# Designing a minibinder for a bacterial ASCH domain-containing protein

Target, an ASCH domain-containing protein: MLIPRALLDRIGGGEVTLAFRRWVKPTVKTGGTLKTAIGVLDIVRVEETAAESITEADAVSAGAPSLAVLLGELERRTGTLYRIELAYREPDPRIALREDDELSDEEFRGLAKRLHGMDQRAAGGAWTRRVLTGIERHPMQAAGDLAAQLGFEKEWLKTHVRKLKNLGLTVSHHPGYTLSPRGRTVLARLGR

Starting minibinder: MSIEEEFYKAVEEKGELDDILIAQFFRKARPDEPEKTKDEFVDQMEDQIDFISAKEFWYILKNY

Folding the sequences together gives this model.
């Protein structure tokens, strides 16, 4: 299930509590969860509905400009119409990890070993320090421009930065990236 | 074999769902879409890619 970033912020604030989707097959289920840029959402309820049942109040709760706009967007899709109740549940665990910059020597050694393993598996050679240093020097630079400066393909860079993000070392901003507090500490200790 | 089956095979052979495969199969599945639309799709998927199945990803791509 895809949710535009502007709506994600409003879900996090409690203003938006619904989504309407027309799907051939649902990508979420009642009682499930969804990882997003703002954290984990609960999928409180997924139920079939009809266009005639959607109210102006529902459109407001879904963050649509109007019922007419919402219905117009849904008509361009094929499949069954679903009403999805959403709630912000918790921060993404990676957010807490990004702030964890008080690494013991044992924790740092474990992380350095993982980064070394990533470098050893890379067909083009070691990359983790180059990418972390590139992000440090060029914060918020769009992925295509950063890739060109570092000598990588854009899609290659995006995949590899996502690997570092999963370790809590980077933050994605769209456009570009920054080092997290954890990422800055790790890079500094790799340099010693 | 279908584009969907090709996608599942490619992900299995690579052992991960990387942005190179995503770009390739987005273009195959949606040949009339501009690169900007693909980039927006990938940006919206970034936080889900490593936590969903290739099947779940394919349905999201097809319904984008």
């Amino acid at each position: 299930m895809l949710i535009p970033r502007a709506l994600l912020d409003r879900i996090g604030g409690g203003e938006v509590t619904l989504a309407f989707r027309r799907w051939v097959k649902p990508t979420v289920k009642t009682g499930g969860t969804l990882k997003t840029a703002i954290g984990v959402l609960d999928i409180v309820r997924v139920e079939e509905t009809a266009a005639e049942s959607i109210t102006e109040a529902d459109a407001v709760s879904a963050g649509a400009p109007s019922l007419a706009v919402l219905l117009g967007e849904l008509e361009r899709r094929t499949g069954t119409l679903y009403r999805i109740e959403l709630a912000y549940r918790e921060p993404d665990p990676r957010i807490a990890l990004r702030e964890d910059d008080e690494l013991s020597d044992e924790e740092f050694r474990g992380l350095a070993k993982r980064l070394h393993g990533m470098d050893q598996r890379a067909a083009g050679g070691a990359w983790t320090r180059r990418v972390l240093t590139g992000i440090e020097r060029h914060p918020m630079q769009a992925a295509g421009d950063l890739a060109a400066q570092l000598g990588f393909e854009k899609e290659w860079l995006k995949t590899h930065v996502r690997k570092l993000k999963n370790l809590g070392l980077t933050v994605s901003h769209h456009p570009g990236y920054t080092l997290s507090p954890r990422g800055r500490t790790v890079l500094a200790r790799l340099g010693r | 074999m279908s584009i969907e089956e090709e996608f599942y095979k490619a992900v299995e052979e690579k052992g991960e769902l990387d942005d190179i495969l995503i770009a390739q199969f987005f273009r195959k599945a949606r040949p009339d879409e501009p690169e900007k639309t693909k980039d927006e799709f990938v940006d919206q998927m970034e936080d889900q890619i490593d936590f969903i199945s290739a099947k779940e990803f394919w349905y999201i791509l097809k319904n984008y």

All structures and binding outcomes here are computed, not measured.

## Helix 3 and the flanking loops

The first candidate makes the binder swaps R27K+F41V. R27, in helix 2, only grazes target E155, while F41, in helix 3, rests against target L2. In our computational screen, the pair is predicted to weaken binding greatly, and the starting design remains the running best. No reliable complex emerges. Valine may be too short to reach L2, but the two swaps cannot be judged separately.

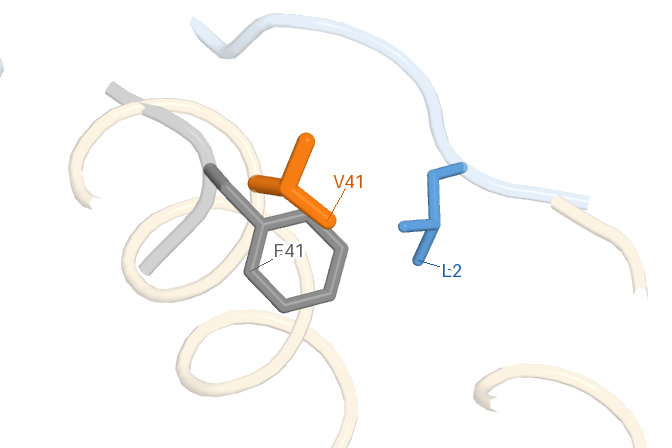
F41V beside target L2, with the old side chain gray, the new one orange and target residues blue. Only one of the repeated predictions is pictured each time, with dashes for its possible hydrogen bonds; some don't hold up in repeat predictions, and the text doesn't count them.

Next comes L17D+D47Y. The backbone of loop residue L17 hydrogen-bonds to target R162. D47, in helix 3, forms salt bridges with target R94 and K165, touches T36, hydrogen-bonds to the A37 backbone and lies near the like-charged D92. The modeled pair appears to impair binding severely. The binder's placement becomes uncertain, perhaps because a bulky, neutral tyrosine cannot replace a small carboxylate between basic residues.

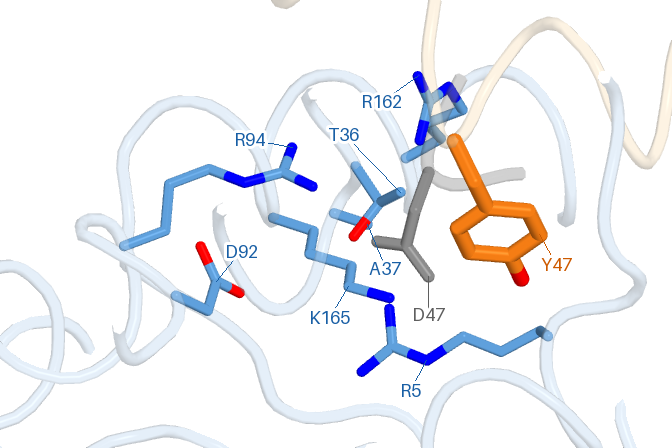
D47Y among target T36, A37, D92, R94 and K165.

In F41L+D50S+Y64F, F41 and the terminal Y64 both start against target L2, and the Y64 backbone hydrogen-bonds to target R77. Loop residue D50 salt-bridges target R162 and hydrogen-bonds to N166. With these swaps, the complex is expected to form far less readily. There is no dependable pose to inspect, though losing the charge at position 50 is one plausible cost.

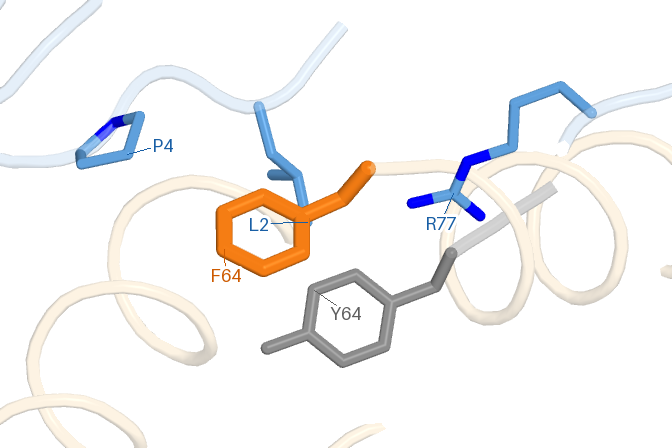
Y64F near target L2, P4 and R77.

L17F+Q44L+D47T revisits L17, by target R162, and D47, by target R94 and K165. It also replaces Q44, which brushes target L2, I3 and P4. Per the model, the combination probably lowers affinity sharply. The docking is unresolved. Threonine is much smaller than tyrosine but equally uncharged, suggesting that position 47 needs more than a modest size.

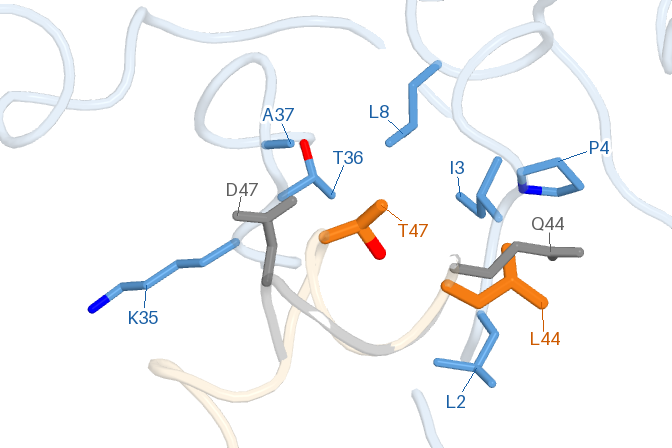
D47T and Q44L near target L2, I3, P4, T36 and A37.

Consider F41L+E46Q+Y59W. F41 touches target L2, and E46, also in helix 3, salt-bridges target K165 and hydrogen-bonds to S172 and H174. Y59, in helix 4, lies against target K25 and T27. The prediction is a much looser complex than the running best. L41 hardly reaches target L2, and Q46 turns to target E155, K158 and R162. W59 keeps the tyrosine's contacts and adds a hydrogen bond to the target P26 backbone, which apparently cannot offset the lost packing and salt bridge.

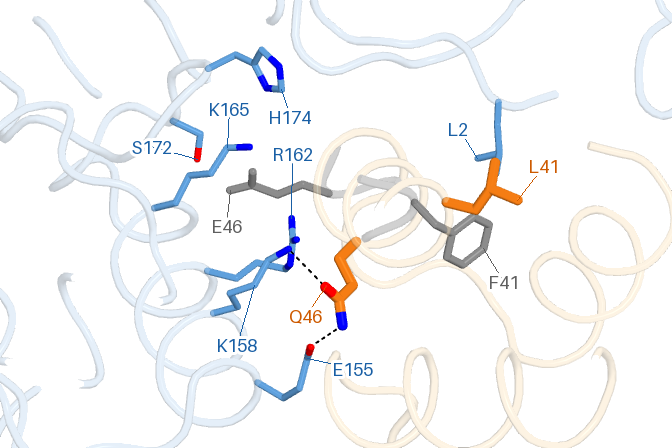
E46Q and F41L with target L2, E155, K158, R162, K165, S172 and H174.

D39F+D50A replaces two aspartates. D39, in helix 3, pairs with target K154 while sitting near the acidic E155, and D50 engages target R162 and N166. The screen predicts much weaker binding. It cannot place the binder with confidence, possibly because neither hydrophobic replacement can form a salt bridge.

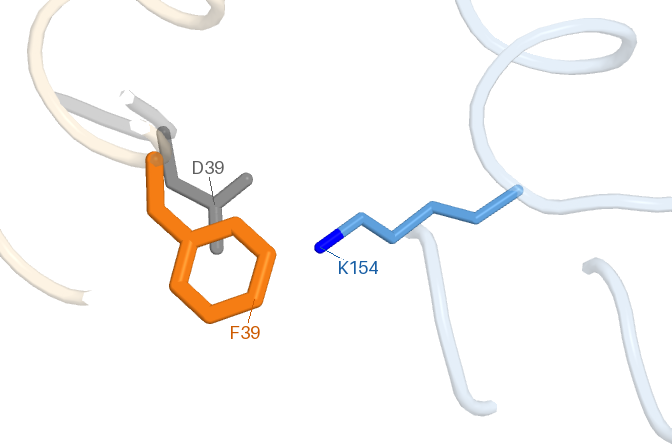
D39F beside target K154, with the variant overlaid on the earlier design's pose.

E46H+N63W changes E46, the partner of target K165, S172 and H174, along with helix 4 residue N63, whose backbone hydrogen-bonds to target R77. As modeled, the swaps appear to impair binding heavily. No trustworthy arrangement is found. Histidine, like glutamine, lacks the negative charge that suits target K165, although the bulky tryptophan could also contribute.

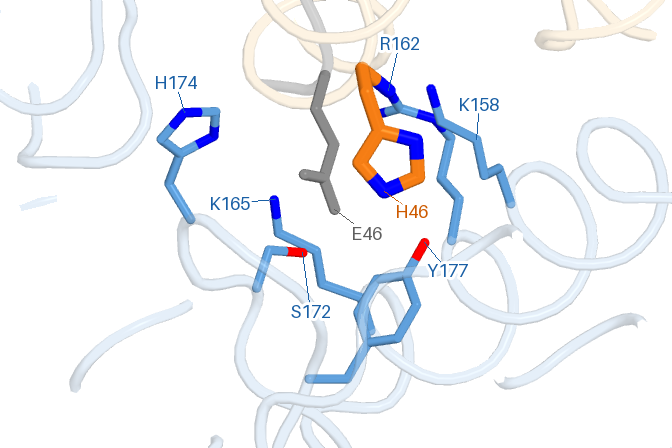
E46H near target R162, K165, S172 and H174.

## The start of helix 2

In D19E+I20M, D19 begins against target E155, K158 and T159, hydrogen-bonding to T159 and salt-bridging R162. I20 lies against target E155 and W156. If the binder takes these swaps, the complex is predicted to form more readily, and this candidate becomes the running best.

E19 keeps the aspartate's interactions and also leans on target R162, while M20 extends to target T159. Elsewhere, binder Q44 settles against target L2, and a few contacts lapse, including the L17 backbone hydrogen bond. The likely lesson is that longer, flexible side chains fit this target helix better while preserving charge at 19 and hydrophobicity at 20.

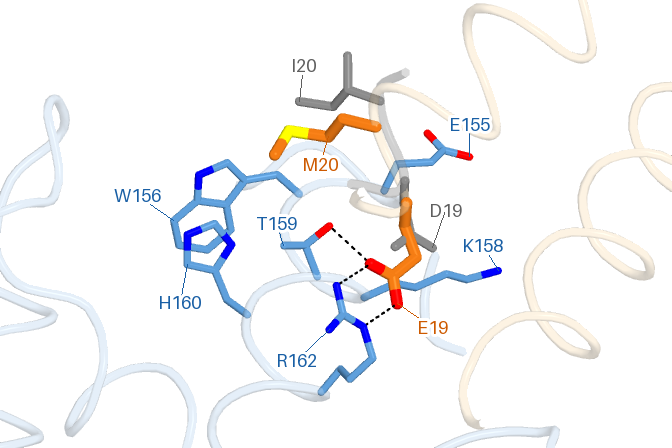
D19E and I20M against target E155, W156, K158, T159 and R162.

## Helices 3 and 4 and the connecting loop

Q48F+F51L is built on that new running best. Q48, in helix 3, hydrogen-bonds to the backbone of target M1, and loop residue F51 rests on target K35. Per the model, affinity probably falls steeply. F48 touches target L2 but loses the hydrogen bond, and L51 meets target K35 and T36. Binder E46 also trades its salt bridge with target K165 for one with K158. The added hydrophobic contacts seem a poor exchange for the original polar network.

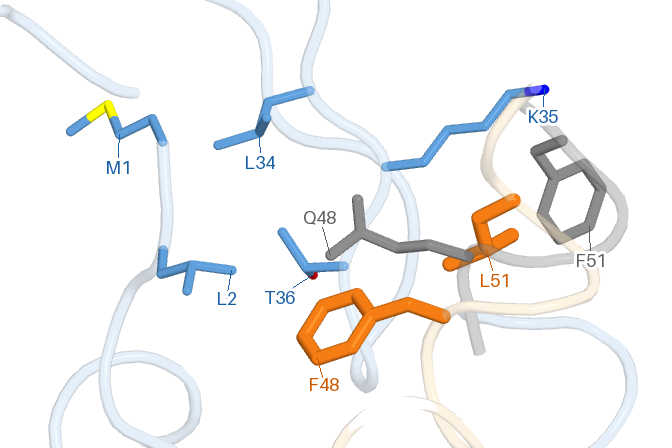
Q48F and F51L near target M1, L2, L34, K35 and T36.

Now take E35Q+E46A+I60T. E35, in helix 3, has no lasting target contact at this stage, E46 holds target K165, S172 and H174, and I60, in helix 4, touches target L2. The model flags this candidate as probably far looser than the running best. Q35 still has no steady partner and T60 still touches L2, but A46 merely skims target R162. Losing the glutamate's interactions is the most visible explanation, though no candidate isolates it.

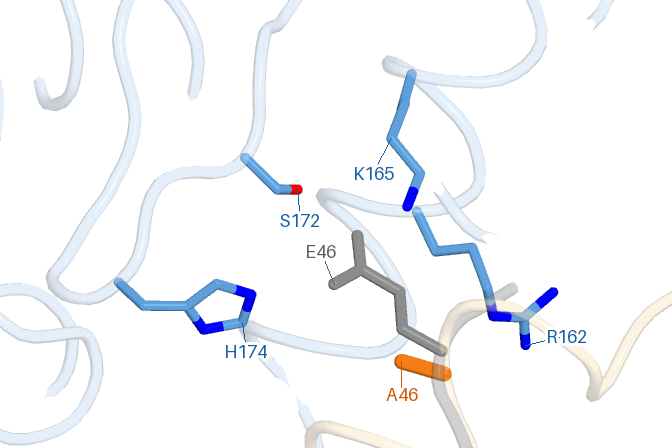
E46A near target R162, K165, S172 and H174.

E16K+Y59H+Y64D spans the binder. Loop residue E16 salt-bridges target K163. Y59 lies against target K25 and T27 and hydrogen-bonds to the K25 backbone, while Y64 touches target L2 and bonds through its backbone to R77. In the screen, the trio is predicted to strengthen binding, and it joins D19E+I20M in the running best.

H59 keeps the tyrosine's contacts and adds packing and a hydrogen bond at target P26, bonding to its backbone. D64 keeps its contacts too and gains a hydrogen bond to target W23. Binder E35 now pairs with target K154, and I60 reaches target T27. Compact polar side chains may suit this patch, since the candidates with W59 or F64 fare poorly in the predictions. K16, however, faces a like charge in target K163, so its contacts do not explain the gain.

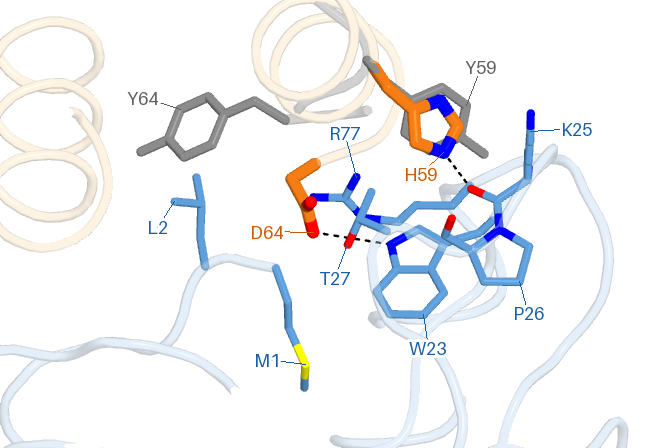
Y59H and Y64D with target L2, W23, K25, P26, T27 and R77.

D18Q+E46L+I60E starts from this updated design. Loop residue D18 touches target T159, E46 engages target K165 and S172, and I60 sits against target L2 and T27. The modeled swaps appear to impair binding badly. The pose is too uncertain to read, but position 46 again loses its charge, and position 60 brings a carboxylate to a spot beside a leucine.

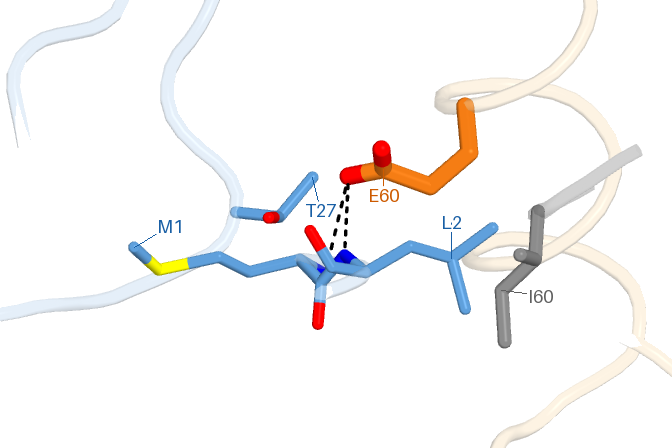
I60E near target M1, L2 and T27.

## Both sides of the interface

E19D+F51H restores the original aspartate at 19 and alters the loop after helix 3. E19 lies along target E155, K158 and T159 and salt-bridges R162, while F51 rests on target K35. The complex is expected to form much less readily. The binder shifts, leaving D19 touching only target T159 and H51 without a stable partner. This fits a benefit from glutamate's reach, but D19 makes the salt bridge in the starting design, so shortening alone may not explain the loss.

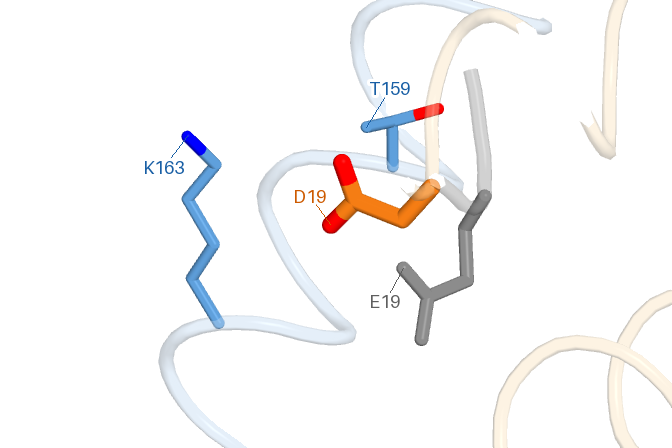
E19D near target T159 and K163, with the old binder overlaid on the new pose.

E35Y+D39Y+Q44L lies entirely within helix 3. E35 and D39 both salt-bridge target K154 near the acidic E155, and Q44 touches target L2. Per the model, the swaps probably reduce affinity by a wide margin. No convincing complex results. Any relief of repulsion from target E155 may be outweighed by leaving K154 without these acidic partners.

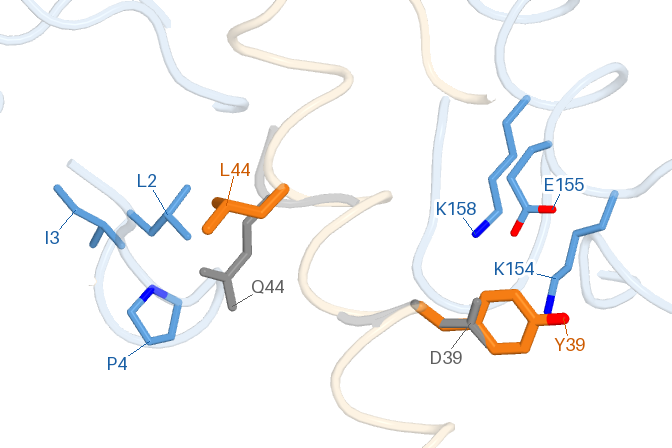
Q44L and D39Y near target L2, I3, P4, K154 and E155, with the variant overlaid on the earlier design's pose.

In L17E+M20D+D47S, L17 starts with only a glancing contact to target R162. M20 lies against target E155, W156 and T159, and D47 engages target T36, A37, R94 and K165. The prediction is far looser binding than the running best. In a shifted pose, E17 salt-bridges target R162 and K165, and D20 pairs with target K154 and K158. S47 touches target R5 and keeps a backbone link to A37. The new salt bridges apparently cannot replace those of D47 and the packing of M20.

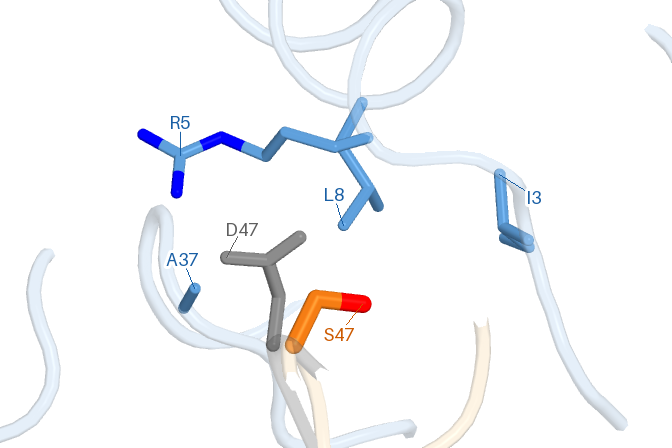
D47S near target I3, R5, L8 and A37, with the old binder overlaid on the new pose.

## What the target favors

The best design carries E16K+D19E+I20M+Y59H+Y64D. Its interface is modeled with confidence, and it is predicted to bind far better than the start.

Final minibinder: MSIEEEFYKAVEEKGKLDEMLIAQFFRKARPDEPEKTKDEFVDQMEDQIDFISAKEFWHILKND

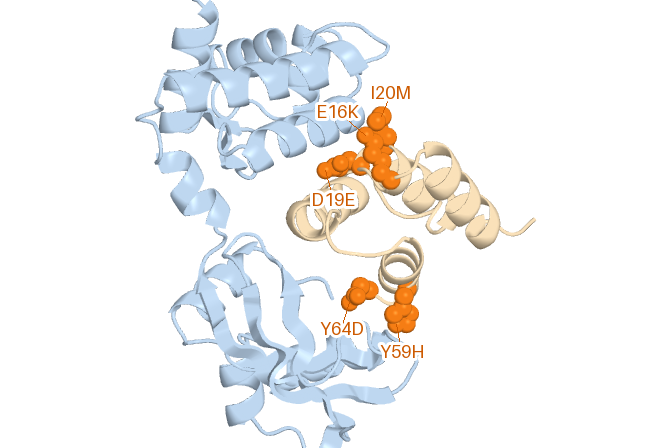
The final complex, with the target pale blue, the binder pale orange and side chains that differ from the start as orange spheres.

Every candidate combines swaps, so preferences at single positions are inferences. The predictions favor an acidic binder face: E35 and D39 toward target K154, D43 toward K158, E46 and D47 toward K165, D47 also toward R94, and E19 and D50 toward R162. They favor long, flexible side chains at binder positions 19 and 20, acidic and hydrophobic respectively, along target E155 to T159.

Around target L2, the preferred design keeps hydrophobic F41, M45 and I60, with polar Q48 bonding to the target M1 backbone and F51 against target K35. Compact hydrogen-bonding residues, H59 and D64, appear to suit the target's W23 to T27 segment.

The predictions argue against neutralizing binder positions 39, 46, 47 or 50, shrinking F41, replacing F51, or making positions 20 or 60 acidic. They also give little support to gaining new contacts at the expense of this established network.